The starting design is an antibody Fv whose heavy chain (HC) and light chain (LC) sit against strands, a loop and a short helical stretch of an acyl-CoA thioesterase from Legionellaceae. Every structure and binding effect described here is a computed prediction, not a measurement.

Target: MLVNKFLATESAATFRVYVEDTDLMGIVYHSNYLYFFERARTEMFRNAGLSLTMMAKHGTHFAIHEVQLKYHAPARLDDLLTIKTSCENIRASTLVFNQFIHNESGNLLCEAIVRVVCVNNELKPKRLPKEFIGGN

Starting design: VH: QITLKESGPTLVKPTQTLTLTCTFSGFSLTTPLIRISWIRQPPGKALEWLALIRGSGNKFNNPSLKSRLTVTKDTSKNQVVLTMTNMDPVDTATYYCARLDFETNKEYWGQGTLVTVSS VL: DIQMTQSPSSLSTSVGDRVTITCRASQGVNRFLAWYQQKPGKAPKLLIYEGTKLDSGVASRFSGSGSGTDFTFTISSLQPEDVATYFCQQHLKVPSTFGQGTKLEIK

Numbering runs sequentially along each chain. HC Phe102 lies across the target's strands, with HC Leu33 nearby at target Phe100. HC Arg35 and Arg54 meet an acidic patch formed by target Glu10 and Glu88, while LC Asn30, Phe32 and Leu92 cover target Ser11 and Ala12. Each trial is compared with the reference, the best design so far.

## Trial 1: HC Phe102

HC Phe102, which touches target Glu10, Lys84, Thr85, Ser86 and Phe100, is swapped to Glu. The variant ranks far worse and cannot be placed reliably on the target. Losing the broad ring and putting an acid near target Glu10 probably both hurt.

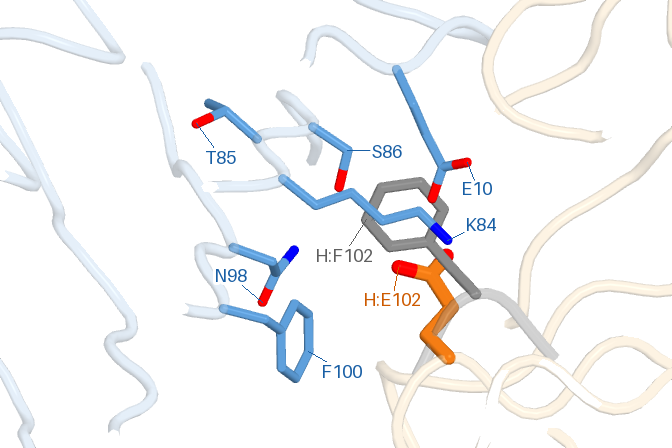
HC Phe102 to Glu near target Glu10, Lys84 and Phe100, with the old side chain gray, the new one orange and target residues blue. These views use one predicted model apiece and draw its polar contacts as dashes; the discussion ignores those that don't recur across predictions.

## Trial 2: HC Pro32 and Ser56

This trial combines HC Pro32 to Thr with HC Ser56 to Ala. The proline grazes target Glu88 and Asn98, and the serine hydrogen-bonds to Glu88. The result is a predicted loss, with no dependable structure. The missing hydroxyl or a loop loosened without proline could be responsible.

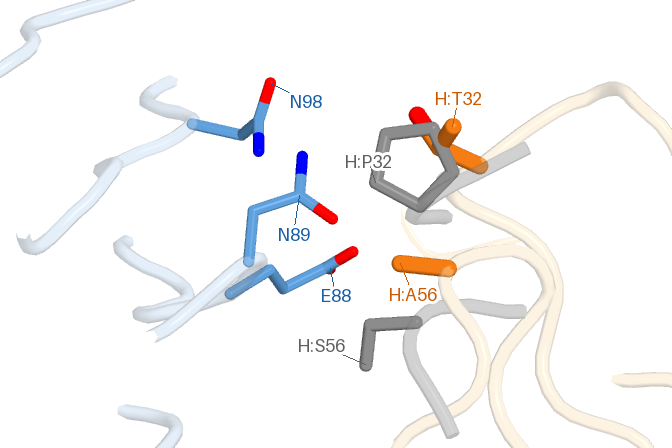
HC Pro32 to Thr and Ser56 to Ala, with target Glu88, Asn89 and Asn98.

## Trial 3: HC Arg35

HC Arg35 to Lys alters a residue that forms a salt bridge with target Glu10 and a hydrogen bond to Ser86. The swap is predicted to destabilize the complex severely, and the binding geometry is uncertain. Lysine keeps the charge, but probably cannot span both partners as arginine's wide guanidinium group does.

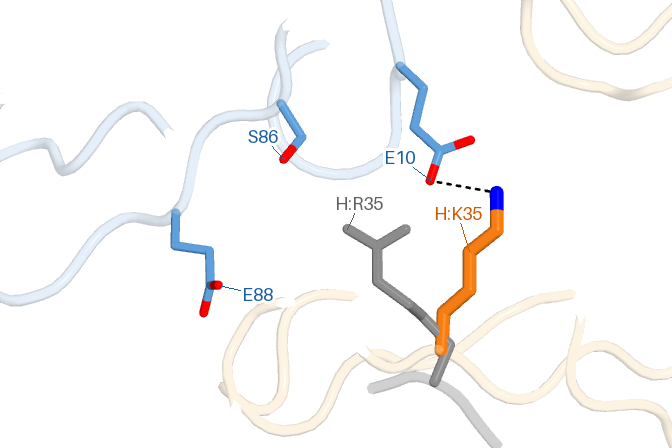
HC Arg35 to Lys, with target Glu10, Ser86 and Glu88.

## Trial 4: LC Arg31

LC Arg31, in faint contact with target Thr82, Asn103 and Gly106, changes to Glu. A large predicted loss follows, without a trustworthy placement. Such light contacts do not explain it, though negative charge may be unwelcome here.

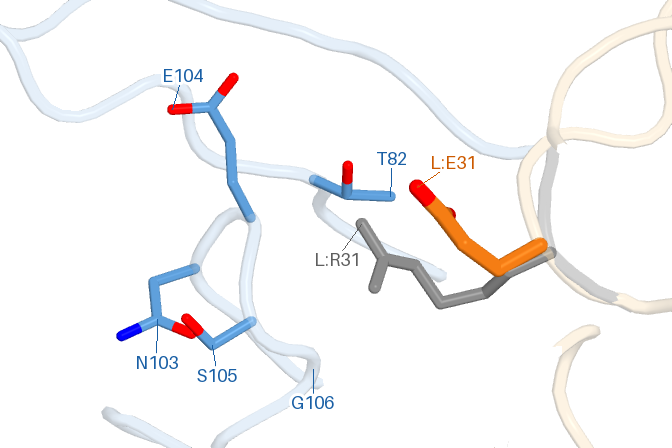
LC Arg31 to Glu, laid onto the reference's pose, near target Thr82, Asn103, Glu104 and Gly106.

## Trial 5: HC Leu33

HC Leu33 rests against target Asn98 and Phe100 and is swapped to Met. The variant ranks about the same, so the starting design remains the reference. Methionine touches the same residues, and a backbone hydrogen bond appears between HC Glu103 and target Lys84. One hydrophobic side chain seems to stand in for the other.

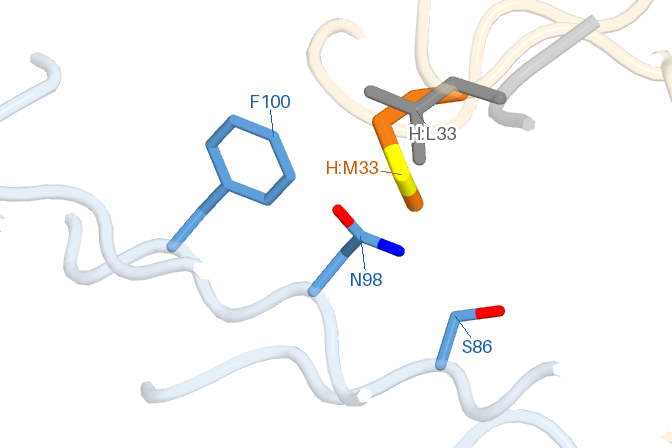
HC Leu33 to Met, with target Ser86, Asn98 and Phe100.

## Trial 6: LC Lys93

LC Lys93 to Gln changes a residue that only brushes target Thr9 and Glu10. This is predicted to stabilize the complex, and the variant becomes the reference. Glutamine just reaches Thr9, while HC Phe102 gains a backbone hydrogen bond to target Lys84. The local contacts offer little explanation, but the interface may settle differently.

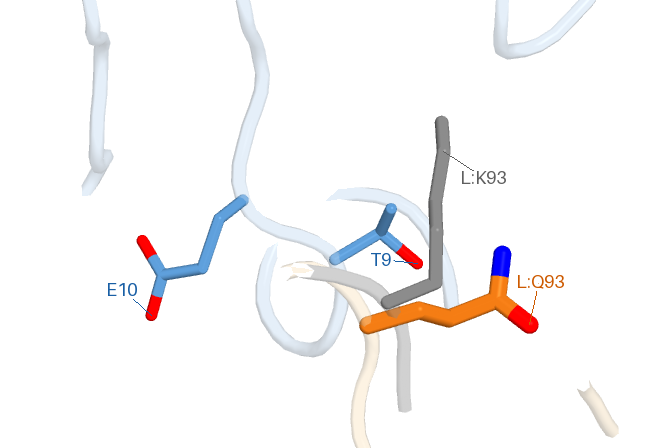
LC Lys93 to Gln, with target Thr9 and Glu10.

## Trial 7: HC Arg54 and Ser56

HC Arg54 to Gly comes with HC Ser56 to Arg. Arg54 forms salt bridges with target Glu10 and Glu88 and hydrogen-bonds to the backbone of Leu7 and Cys87, while the serine sits against Glu88. The pair ranks far worse and yields no reliable model. An arginine two positions along apparently cannot replace that network, although either swap could be harmful.

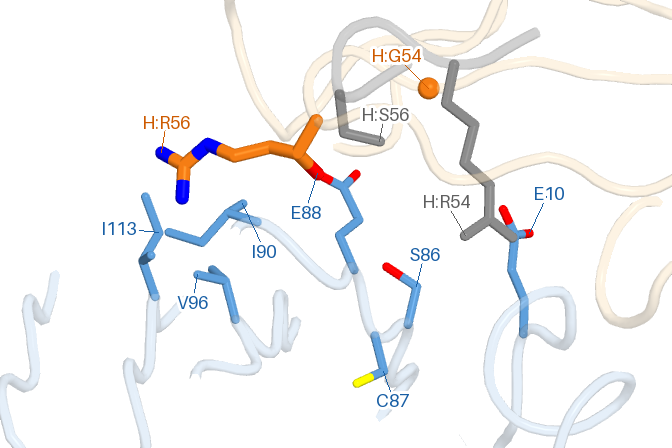
HC Arg54 to Gly and Ser56 to Arg, with target Glu10, Cys87 and Glu88.

## Trial 8: HC Phe60

HC Phe60, lying against the target's helical Leu7 and Ala8, is swapped to Met. The predicted loss is large, and the new contacts are uncertain. A flexible chain may cover this nonpolar patch less well than a flat, rigid ring.

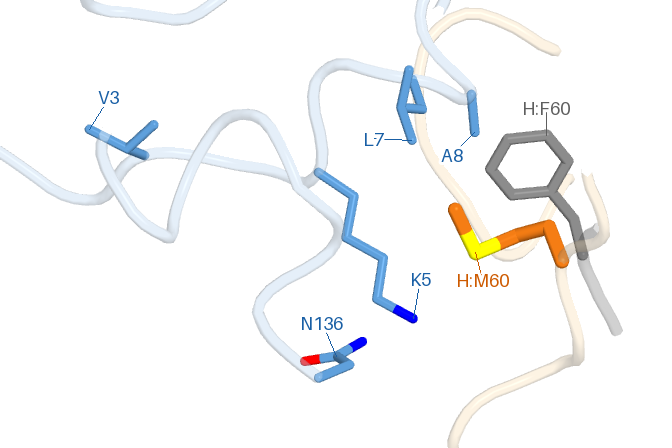
HC Phe60 to Met, with target Lys5, Leu7 and Ala8.

## Trial 9: HC Leu33

HC Leu33 to Ser shortens the side chain beside target Asn98 and Phe100. The variant ranks far better and is the new reference.

Serine retains only the Phe100 contact. Elsewhere, HC Glu103 now touches and hydrogen-bonds to target His102, and LC Asn30 bonds to the backbone of target Ala12. Target Glu88 loses its contact with HC Pro32 and its salt bridge to HC Arg54, and the backbone bond between HC Phe102 and target Lys84 disappears. The benefit may come from this wider rearrangement, since serine's own contacts do not account for it.

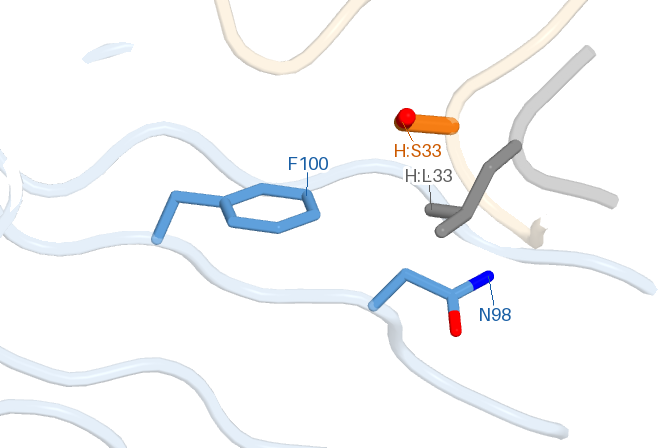
HC Leu33 to Ser, with target Asn98 and Phe100.

## Trial 10: HC Arg35 and LC Leu92

HC Arg35 to Lys is paired with LC Leu92 to Asp. The arginine links target Glu10 and Ser86, while the leucine touches target Thr9 and shares a backbone hydrogen bond with Glu10. Together the swaps are predicted to destabilize the complex greatly.

Lysine keeps the salt bridge but loses Ser86, and aspartate scarcely reaches Thr9. This fits the reading of trial 3, though an added acid near target Glu10 may contribute too.

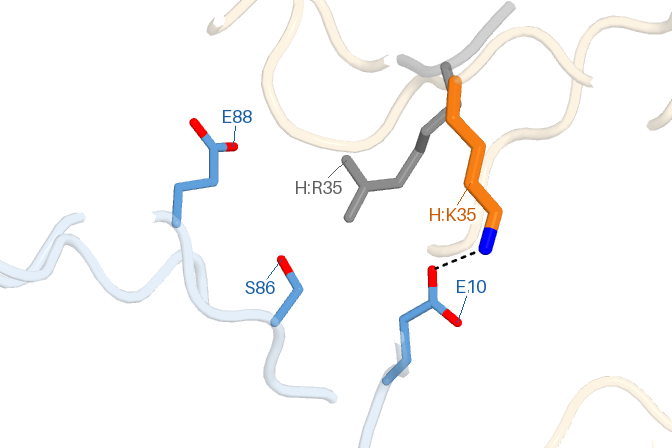
HC Arg35 to Lys, with target Glu10, Ser86 and Glu88.

## Trial 11: HC Ser56

HC Ser56, which rests against target Glu88 in the reference, changes to Lys. This ranks far worse. Lysine touches Glu88 but forms no salt bridge. Hydrogen bonds are lost between HC Asn58 and the backbone of target Asn89, and between HC Glu103 and target His102. Despite its complementary charge, the long side chain probably disturbs the fit.

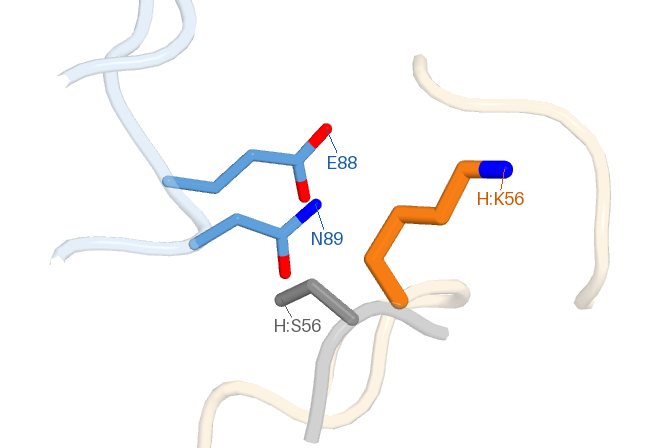
HC Ser56 to Lys, with target Glu88 and Asn89.

## Trial 12: HC Asn58 and LC Arg31

The swaps are HC Asn58 to Gln and LC Arg31 to Ile. The asparagine hydrogen-bonds to the backbone of target Asn89, and the arginine touches target Thr82. The outcome is a predicted gain, and both swaps enter the reference. Glutamine now lies against target Glu88 and isoleucine against target Ala12. Improved packing is plausible, but neither swap can be credited alone.

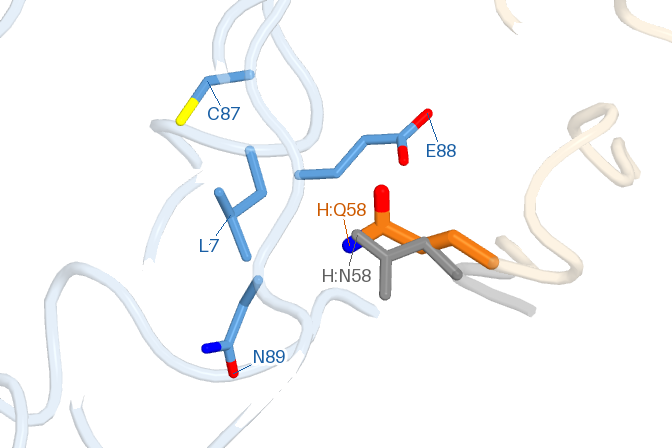
HC Asn58 to Gln, with target Cys87, Glu88 and Asn89.

## Trial 13: HC Ser33 and LC Val94

HC Ser33 to Met accompanies LC Val94 to Thr. The serine touches target Phe100, while the valine rests on target Ala8 and makes backbone hydrogen bonds with Lys5 and Ala8. Predicted stability is essentially unchanged, and the reference stays.

Methionine still meets Phe100, and threonine keeps only the backbone bond to Ala8. LC Gln93 gains contact with target Lys5, and HC Phe102 regains its backbone bond to target Lys84. Trials 5 and 9 would suggest a cost for methionine, so the preference at HC position 33 may depend on the surrounding sequence.

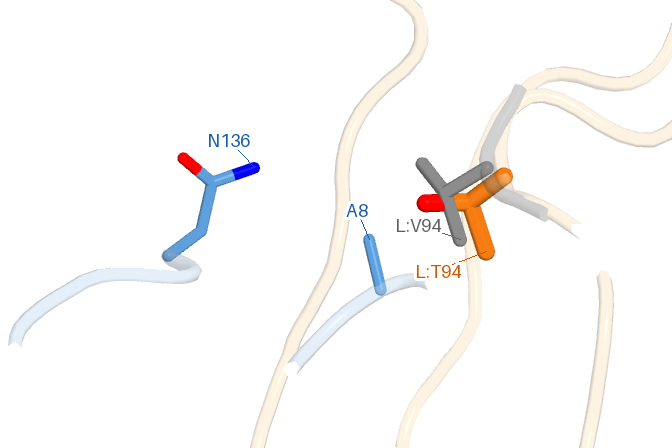
LC Val94 to Thr, with target Ala8 and Asn136.

## Trial 14: HC Phe102

HC Phe102 to Leu replaces the ring that spans target Glu10, Lys84, Thr85, Ser86 and Phe100. It brings a large predicted loss. Leucine makes only a backbone hydrogen bond to Lys84, and neighbouring HC Glu103 loses packing and a hydrogen bond with target His102. Together with trial 1, this suggests that the site needs the ring's breadth as well as its hydrophobicity.

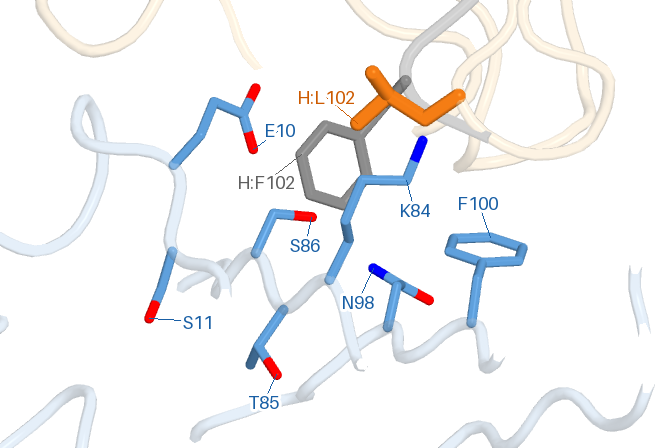
HC Phe102 to Leu, with target Glu10, Lys84, Ser86 and Phe100.

## The resulting design

The best design is the one from trial 12, which ranks far better than the start and has a confidently modelled interface. It carries HC Leu33 to Ser, HC Asn58 to Gln, LC Arg31 to Ile and LC Lys93 to Gln.

Final design: VH: QITLKESGPTLVKPTQTLTLTCTFSGFSLTTPSIRISWIRQPPGKALEWLALIRGSGQKFNNPSLKSRLTVTKDTSKNQVVLTMTNMDPVDTATYYCARLDFETNKEYWGQGTLVTVSS VL: DIQMTQSPSSLSTSVGDRVTITCRASQGVNIFLAWYQQKPGKAPKLLIYEGTKLDSGVASRFSGSGSGTDFTFTISSLQPEDVATYFCQQHLQVPSTFGQGTKLEIK

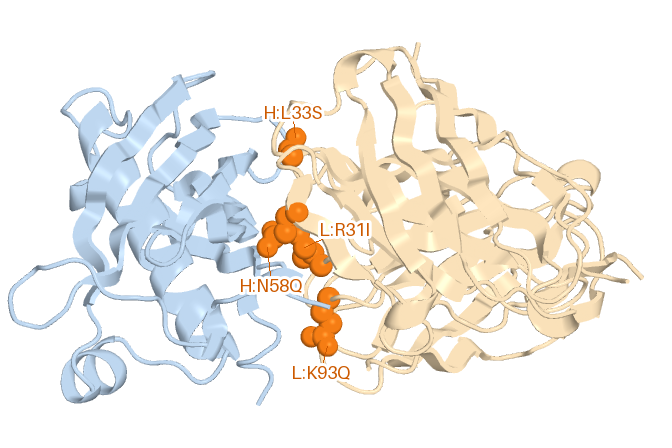
The final complex, with the target pale blue, the binder pale orange and side chains that differ from the start as orange spheres.

## What this target wants

The predictions favor aromatic rings at HC position 102, over the target's strands, and HC position 60, against target Leu7 and Ala8. They favor arginines that pair with target Glu10 while hydrogen-bonding nearby: HC Arg35 and, on the evidence of a paired swap, HC Arg54.

Around this core, they favor serine at HC position 56 and at HC position 33, although methionine at 33 is tolerated in one combination. Neutral glutamine is preferred to lysine at LC position 93, and HC Gln58 and LC Ile31 are favored as a pair. In the final model, LC Leu92 and Val94 hold the target's backbone at Glu10 and Ala8.

The predictions argue against acids at HC position 102 or LC position 31, and against long basic side chains at HC position 56. They also warn against seemingly conservative swaps in the core, where Arg to Lys, Phe to Met and Phe to Leu each preserve charge or hydrophobicity yet bring a large predicted loss.